# Edits to a nanobody against methylmalonyl-CoA epimerase

The target is methylmalonyl-CoA epimerase from Bacillota.

Target sequence: MKIDHIGYAVKQIDRALSSFKKLGFQFYHMIEDHDRNIKIIFGEKNNYRIELVCPLDKTKKSPVDAYLSKIGPTPYHICYQSANLEVDIENLKKQGFRVIIDPERAVAFNGKRVVFMMNIGFGLMEIVET

Starting nanobody, numbered sequentially along the chain: EVQLLESGGGEVQPGGSLRLSCAASGFTVSDYYMSWYRQAPGKQREWVSIIPRGGEKAYAESVKGRFTISRDNAKNTLYLQMSSLRAEDTAVYYCARKVRERVSPFRIRGYEYWGQGTLVTVKP

Modelled complex:
């Protein structure tokens, strides 16, 4: 599986952008995912993609709340590309990964399915269907 | 109880248009990811479109530019406006509500509530 991006939790995307731009990242447009309660912006540097993620509505729970409260801004997952999501999930289960969030479609990926998995030695993994 | 009732299917000529409706009860359509799927005879069910609670809609490549997903919150109804219909669009169309359920501190499961479907036939 090829690496698609690194997910990076931040408190506010607009504040984080200046720091990442100084490091040479170029960013695309902002994406709102109301179902997951997050704002997302993708950035690239030298063929490396980063996904900045912050809460959309701070009065509601988001998937990055625990990271932000306990650590602050931090990378929190690597996302891999999958040509056959079901096959790759089963292979990763054989390697001791567990599904954390079932496959679901994401607006940030134009409706392609994503899944989150975890392994005690690896941590959190995201997989996006190509 | 959660119920989804599709309607608006029927026979149409190639190049024609149809509007499918999905009347929802037992929940508020605007609170969920809502989607359309279709299943042609002898084939697996395939995804057609999603509409999130807010933000951008998404479409399968085979229908992009021809189909539009929408909802009417006052009527609690999901729609699929289909235009430039082709023979390959012949299928039973289903609306679905995506559910995310935390079953433990470390596990979120996903599944869909499905309607009964409505048949769309595009004449040869």
């Amino acid at each position: 599986m090829k690496i698609d991006h690194i997910g990076y939790a931040v408190k506010q995307i607009d504040r984080a952008l200046s720091s990442f731009k100084k490091l040479g990242f170029q960013f695309y447009h902002m994406i709102e995912d109301h179902d997951r309660n997050i704002k997302i912006i993708f950035g690239e540097k030298n063929n490396y993609r980063i996904e900045l993620v912050c809460p959309l509505d701070k009065t509601k729970k988001s998937p990055v709340d625990a990271y932000l409260s306990k650590i602050g801004p931090t990378p929190y997952h690597i996302c891999y590309q999958s040509a056959n999501l079901e096959v790759d999930i089963e292979n990763l289960k054989k390697q001791g990964f567990r599904v954390i969030i079932d496959p679901e479609r994401a607006v940030a990926f134009n409706g392609k399915r994503v899944v989150f998995m975890m392994n005690i030695g690896f941590g959190l993994m995201e997989i996006v269907e190509t | 109880e959660v119920q989804l009732l599709e309607s608006g299917g029927g026979e149409v000529q190639p190049g024609g248009s149809l509007r499918l409706s999905c009347a929802a009860s037992g929940f508020t359509v605007s609170d969920y990811y809502m989607s359309w799927y279709r299943q042609a005879p002898g084939k697996q069910r395939e995804w057609v479109s999603i509409i999130p609670r807010g933000g951008e809609k998404a479409y399968a490549e085979s229908v992009k530019g021809r189909f539009t997903i929408s909802r009417d919150n006052a009527k609690n109804t999901l729609y699929l406006q289909m235009s430039s219909l082709r023979a390959e669009d012949t299928a039973v169309y289903y609306c679905a509500r995506k559910v995310r359920e935390r079953v433990s501190p470390f596990r979120i499961r996903g599944y869909e509530y499905w309607g009964q479907g409505t048949l769309v036939t595009v004449k040869p």

All structures and binding effects described here are computed, not measured.

## G110V

Variant G110V, modelled against the target, shows a large gain in affinity. Gly110, in the binder's CDR3, offers only a backbone hydrogen bond to target Asp102. Valine keeps that bond and rests against target Asp102 and Glu104, probably filling space that glycine leaves empty. Elsewhere, binder Lys98 gains salt bridges to target Asp35 and Glu104, while binder Tyr33 loses its hydrogen bond to target Arg36. This variant becomes the working design.

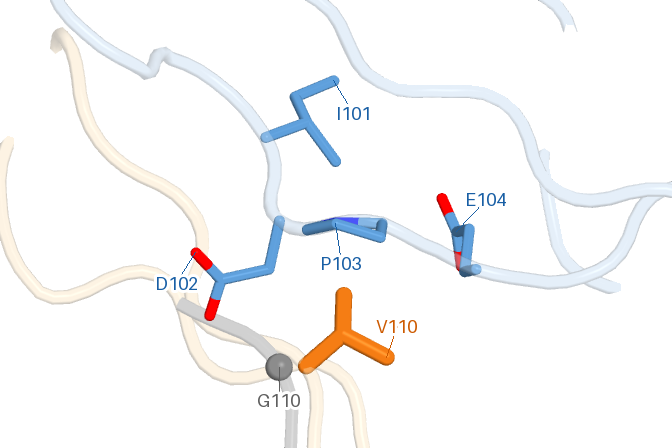
G110V, with the old side chain in gray, the new in orange, and target Ile101, Asp102, Pro103 and Glu104 in blue. Throughout, dashed lines are the polar contacts of just the one model drawn; some don't hold up in repeat predictions, and the text doesn't count them.

## I108F

The model suggests that I108F leaves affinity far lower than before. In CDR3, both isoleucine and phenylalanine form backbone hydrogen bonds with target Ile100 and Asp102 and lie against target Ile101. Binder Arg53 loses its packing with target His34, but the contacts hardly explain so large a drop; the ring may simply fit less well. Ile108 stays.

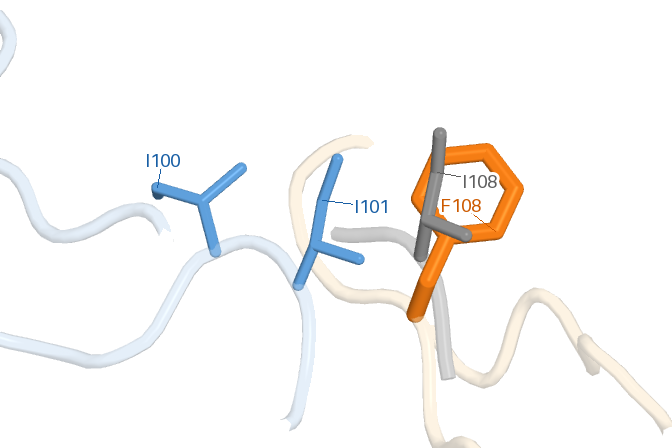
I108F beside target Ile100 and Ile101.

## R100N and R107K

With R100N and R107K together, interaction is predicted to be strongly disfavoured. In CDR3, Arg100 forms a salt bridge with target Glu104, while Arg107 pairs with target Asp102 and hydrogen-bonds to the backbone of target Val99. The variant cannot be placed reliably on the target, and neither edit can be blamed separately. Both arginines remain.

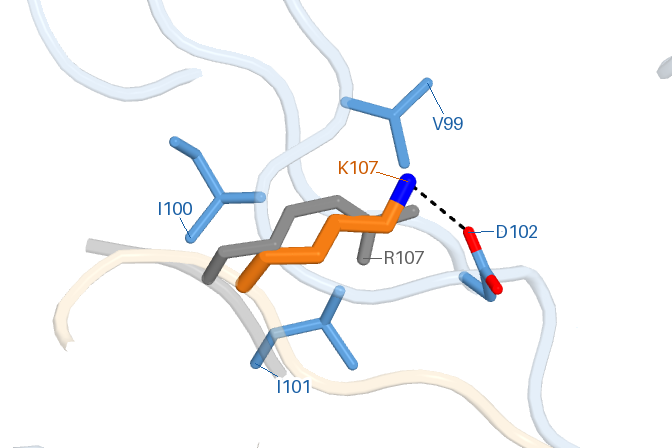
R107K with target Val99, Ile100, Ile101 and Asp102.

## K98W

Variant K98W gives a large loss in computed affinity. Lys98, in CDR3, bridges the target's acidic Asp35 and Glu104. Tryptophan lies against target Glu104 and Arg105 but has no charge, and its packing apparently cannot replace the salt bridges. The working design keeps lysine.

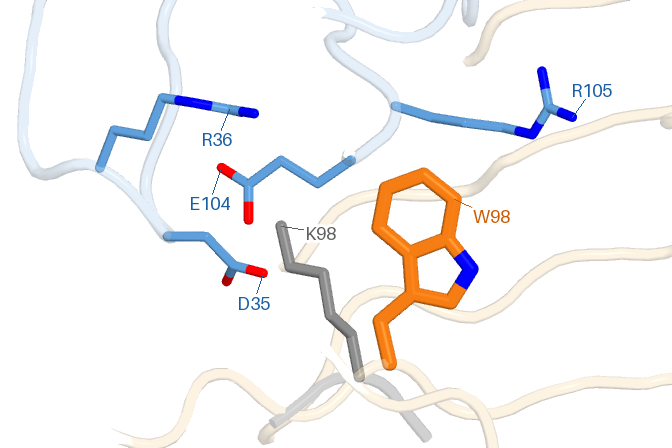
K98W among target Asp35, Arg36, Glu104 and Arg105.

## R53S and F106L

The model suggests that R53S with F106L leaves affinity about where it was. Arg53, in CDR2, bonds to the backbone of target His34 and pairs with target Asp35, whereas serine scarcely reaches either. Removing a positive charge near target Lys60 may offset that loss. At CDR3 position 106, both side chains only graze target Ile100. Neither edit is kept.

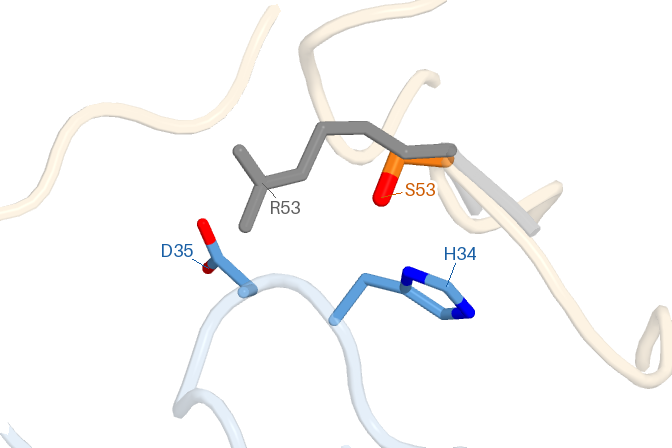
R53S beside target His34 and Asp35.

## R100D

Under the R100D variant, interaction is expected to be strongly disfavoured. Binder Arg100 rests on target Asp35 and pairs with target Glu104, despite the positive target Arg36 nearby. Aspartate yields no dependable binding geometry, plausibly because it brings negative charge toward those acids. Arg100 stays.

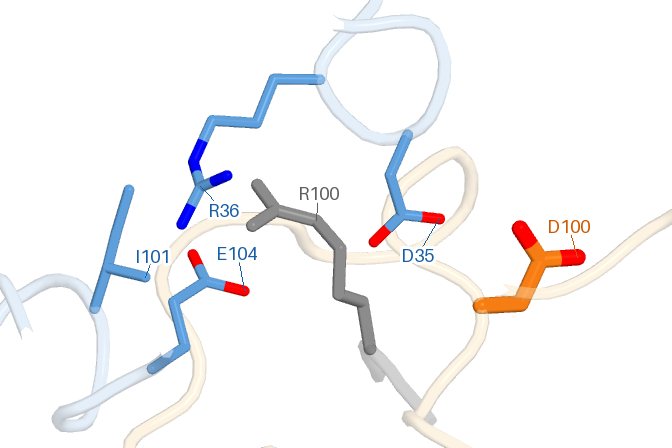
R100D laid onto the working design's pose, near target Asp35, Arg36, Ile101 and Glu104.

## R109E

Variant R109E brings a large loss in predicted affinity. Arg109, in CDR3, makes only marginal contact with target Asp102, yet with glutamate the model finds no convincing complex. Direct contacts do not explain this, although repulsion from the acidic target residue is a reasonable guess. The edit is dropped.

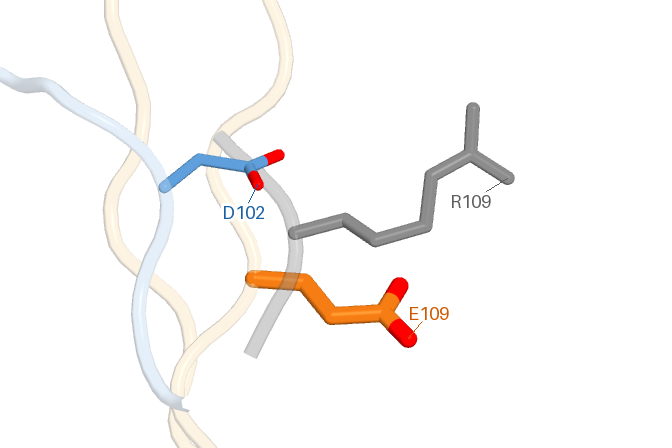
R109E laid onto the working design's pose, beside target Asp102.

## R100N

The model suggests that R100N alone leaves affinity lower than before. The binder's asparagine hydrogen-bonds to target Glu104, but gives up arginine's salt bridge there and its packing against target Asp35. The loss is milder than with aspartate, consistent with a preference for positive over neutral over negative. It is also milder than with R100N and R107K together, hinting that R107K adds its own cost. Arginine is retained.

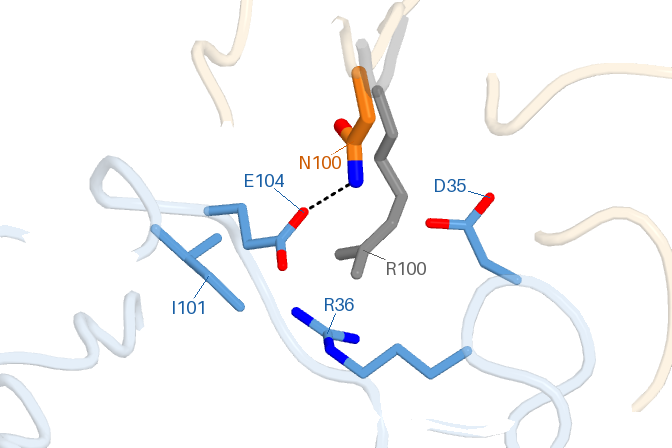
R100N with target Asp35, Arg36, Ile101 and Glu104.

## V110A

Under the V110A variant, interaction is predicted to be strongly disfavoured. Binder Val110 sits against target Asp102 and Glu104, and with alanine no reliable arrangement emerges. As glycine also fares much worse than valine, a methyl group is probably too small to supply the packing. Val110 stays.

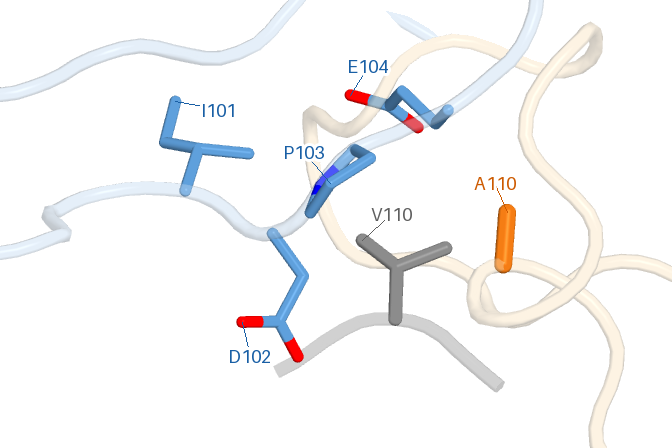
V110A laid onto the working design's pose, with target Ile101 through Glu104.

## F106Y

Variant F106Y shows essentially no change in modelled affinity. Either ring at this CDR3 position merely brushes target Ile100, and the added hydroxyl finds no partner on the target. The position appears peripheral, and Phe106 remains.

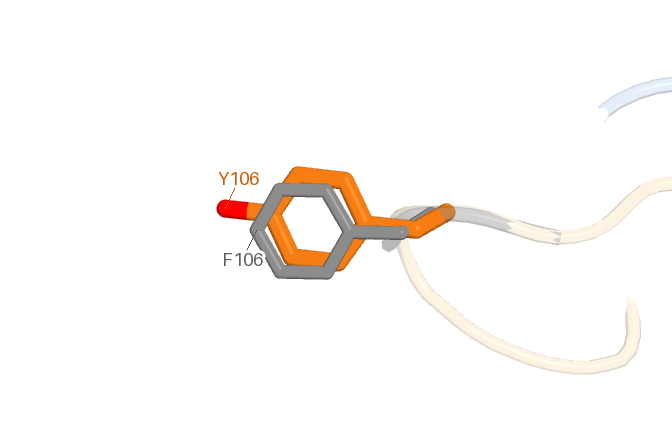
F106Y, with no target residue close enough to be drawn.

## Y33S

The model suggests that Y33S leaves affinity higher than before. Tyr33, in CDR1, leans on target Asp35, whereas serine hydrogen-bonds to it. Binder Lys98 and Arg100 also gain packing against target Glu104. A small hydroxyl side chain may suit this charged patch better than a bulky ring. Ser33 joins the working design.

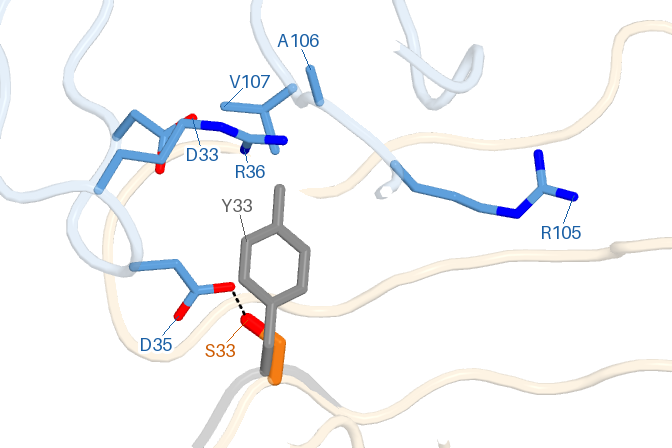
Y33S among target Asp33, Asp35, Arg36, Arg105, Ala106 and Val107.

## Y59Q and V110R

With Y59Q and V110R together, interaction is expected to be strongly disfavoured. Tyr59, in CDR2, only skims target Asn110, while binder Val110 lies against target Asp102 and Glu104. The variant has no trustworthy placement. Losing the compact valine seems the likelier cause, but the edits are not separated, and neither is kept.

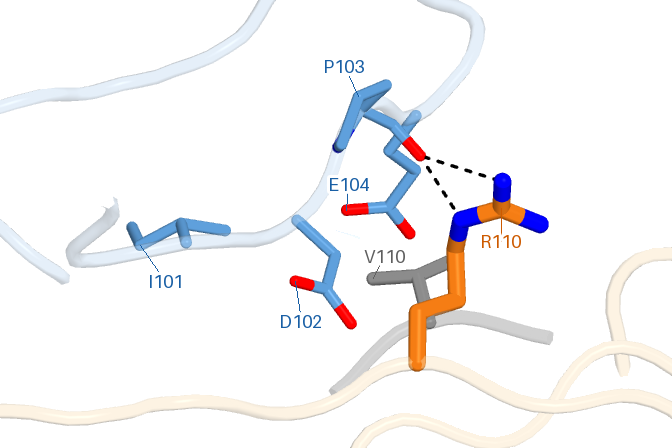
V110R with target Ile101, Asp102, Pro103 and Glu104.

## I50E and R107W

The variant combining I50E and R107W gives a large loss in computed affinity. In CDR2, Ile50 lightly touches target Arg105, and its replacement puts negative charge near target Asp35. In CDR3, Trp107 contacts target Ile100 and hydrogen-bonds to target Asp102, but lacks arginine's salt bridge and its bond to target Val99. Binder Ala58 also loses its packing with target Asn110. Either edit could be responsible, and both are dropped.

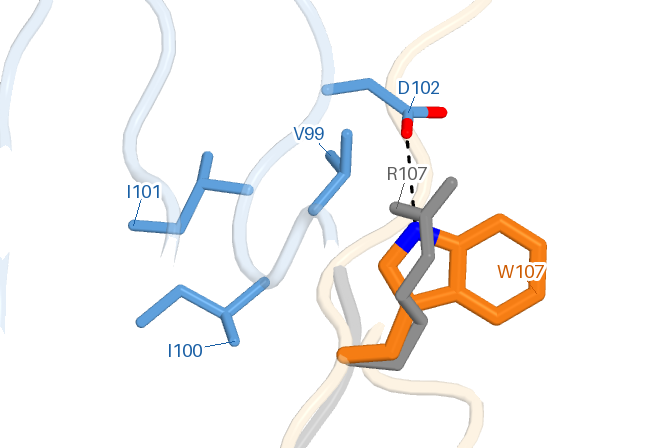
R107W beside target Val99, Ile100, Ile101 and Asp102.

## E56R

The model suggests that E56R leaves affinity about where it was. Glu56, in CDR2, just reaches target His29 and Val107, and arginine adds only a faint contact with target Asn110. With so little engagement, reversing the charge seems to matter little. The working design is unchanged.

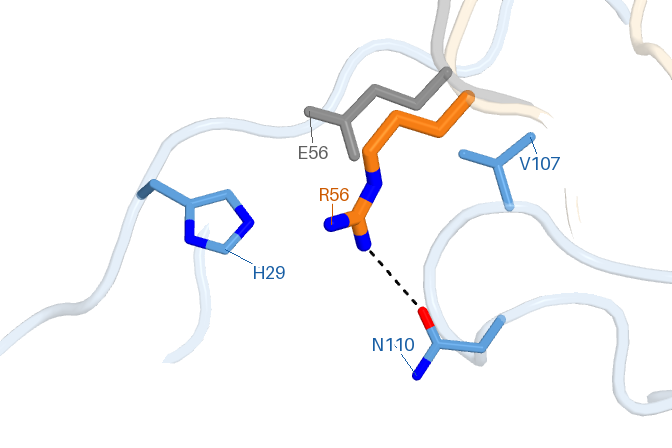
E56R near target His29, Val107 and Asn110.

## P52G and E56R

With P52G and E56R together, interaction is predicted to be favoured. In CDR2, Pro52 presses against target Val107, which glycine hardly touches. Binder Arg56 now lies against target Ile31 and Val107 and hydrogen-bonds to the latter's backbone. Binder Ile50 gains packing with target Arg105 and Val107, and binder Lys98 bonds to the backbone of target Arg105, although it and binder Arg100 lose packing with target Glu104.

Since E56R alone is neutral, the gain appears to need P52G, perhaps because removing proline lets its neighbours settle closer. Both edits enter the working design.

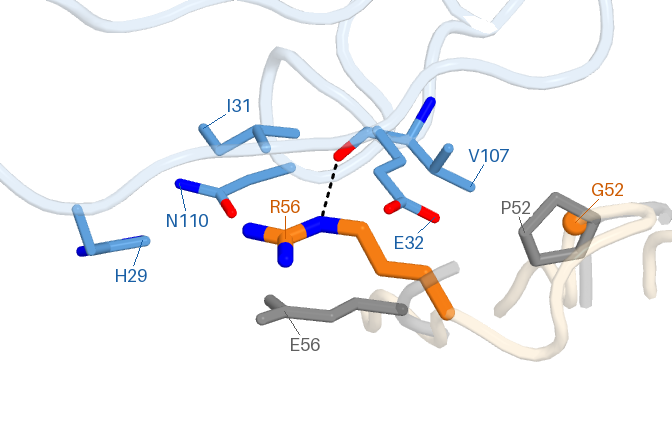
P52G and E56R with target His29, Ile31, Glu32, Val107 and Asn110.

## R56S

Variant R56S shows essentially no change in predicted affinity. Binder Ser56 still rests on target Val107, but loses arginine's backbone hydrogen bond there and its packing with target Ile31. Binder Arg100 is also no longer close to the like charge of target Arg36. The long side chain seems dispensable, which further points to Gly52 as the source of the preceding gain. The working design keeps Arg56.

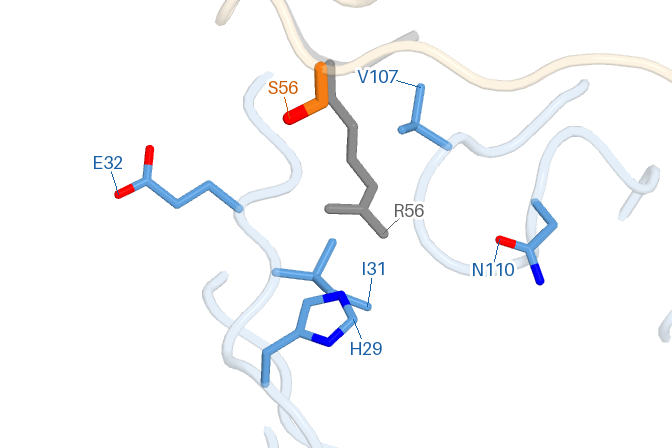
R56S with target His29, Ile31, Glu32, Val107 and Asn110.

## The final design

The best design of the series carries Y33S, P52G, E56R and G110V. It is predicted to bind far better than the start, and its interface is modelled with confidence.

Final sequence: EVQLLESGGGEVQPGGSLRLSCAASGFTVSDYSMSWYRQAPGKQREWVSIIGRGGRKAYAESVKGRFTISRDNAKNTLYLQMSSLRAEDTAVYYCARKVRERVSPFRIRVYEYWGQGTLVTVKP

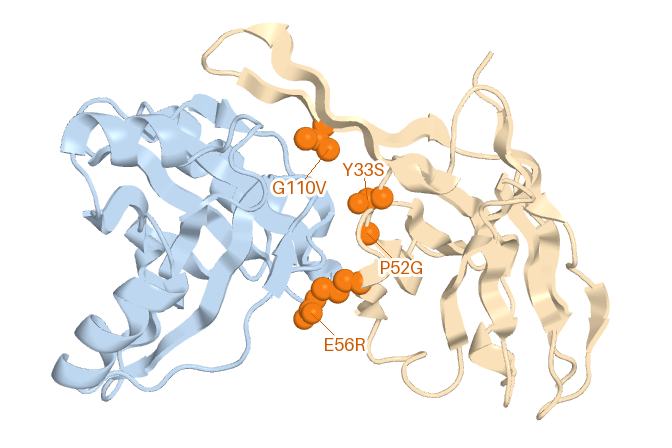
The final complex, with the target in pale blue, the binder in pale orange and side chains that differ from the start as orange spheres.

## What this target wants from a binder

The predictions favour a positively charged CDR3 facing target Asp35, Asp102 and Glu104. Binder Lys98, Arg100 and Arg107 supply the salt bridges, and Arg109 is much preferred to glutamate despite its slight contact. Among these charges, compact branched side chains do best: binder Ile108 and Val110 combine packing with backbone hydrogen bonds.

Outside CDR3, the predictions favour a small hydrogen-bonding serine at binder position 33, and glycine at 52 with either arginine or serine at 56. Binder Trp47, Ile50 and Ala58 add packing around target Arg105, Val107 and Asn110. Binder positions 53 and 106 tolerate the substitutions tried.

The predictions argue against acidic residues at binder positions 100 and 109, removing the charge at 100, aromatic bulk at 98 or 108, and anything smaller than valine at 110.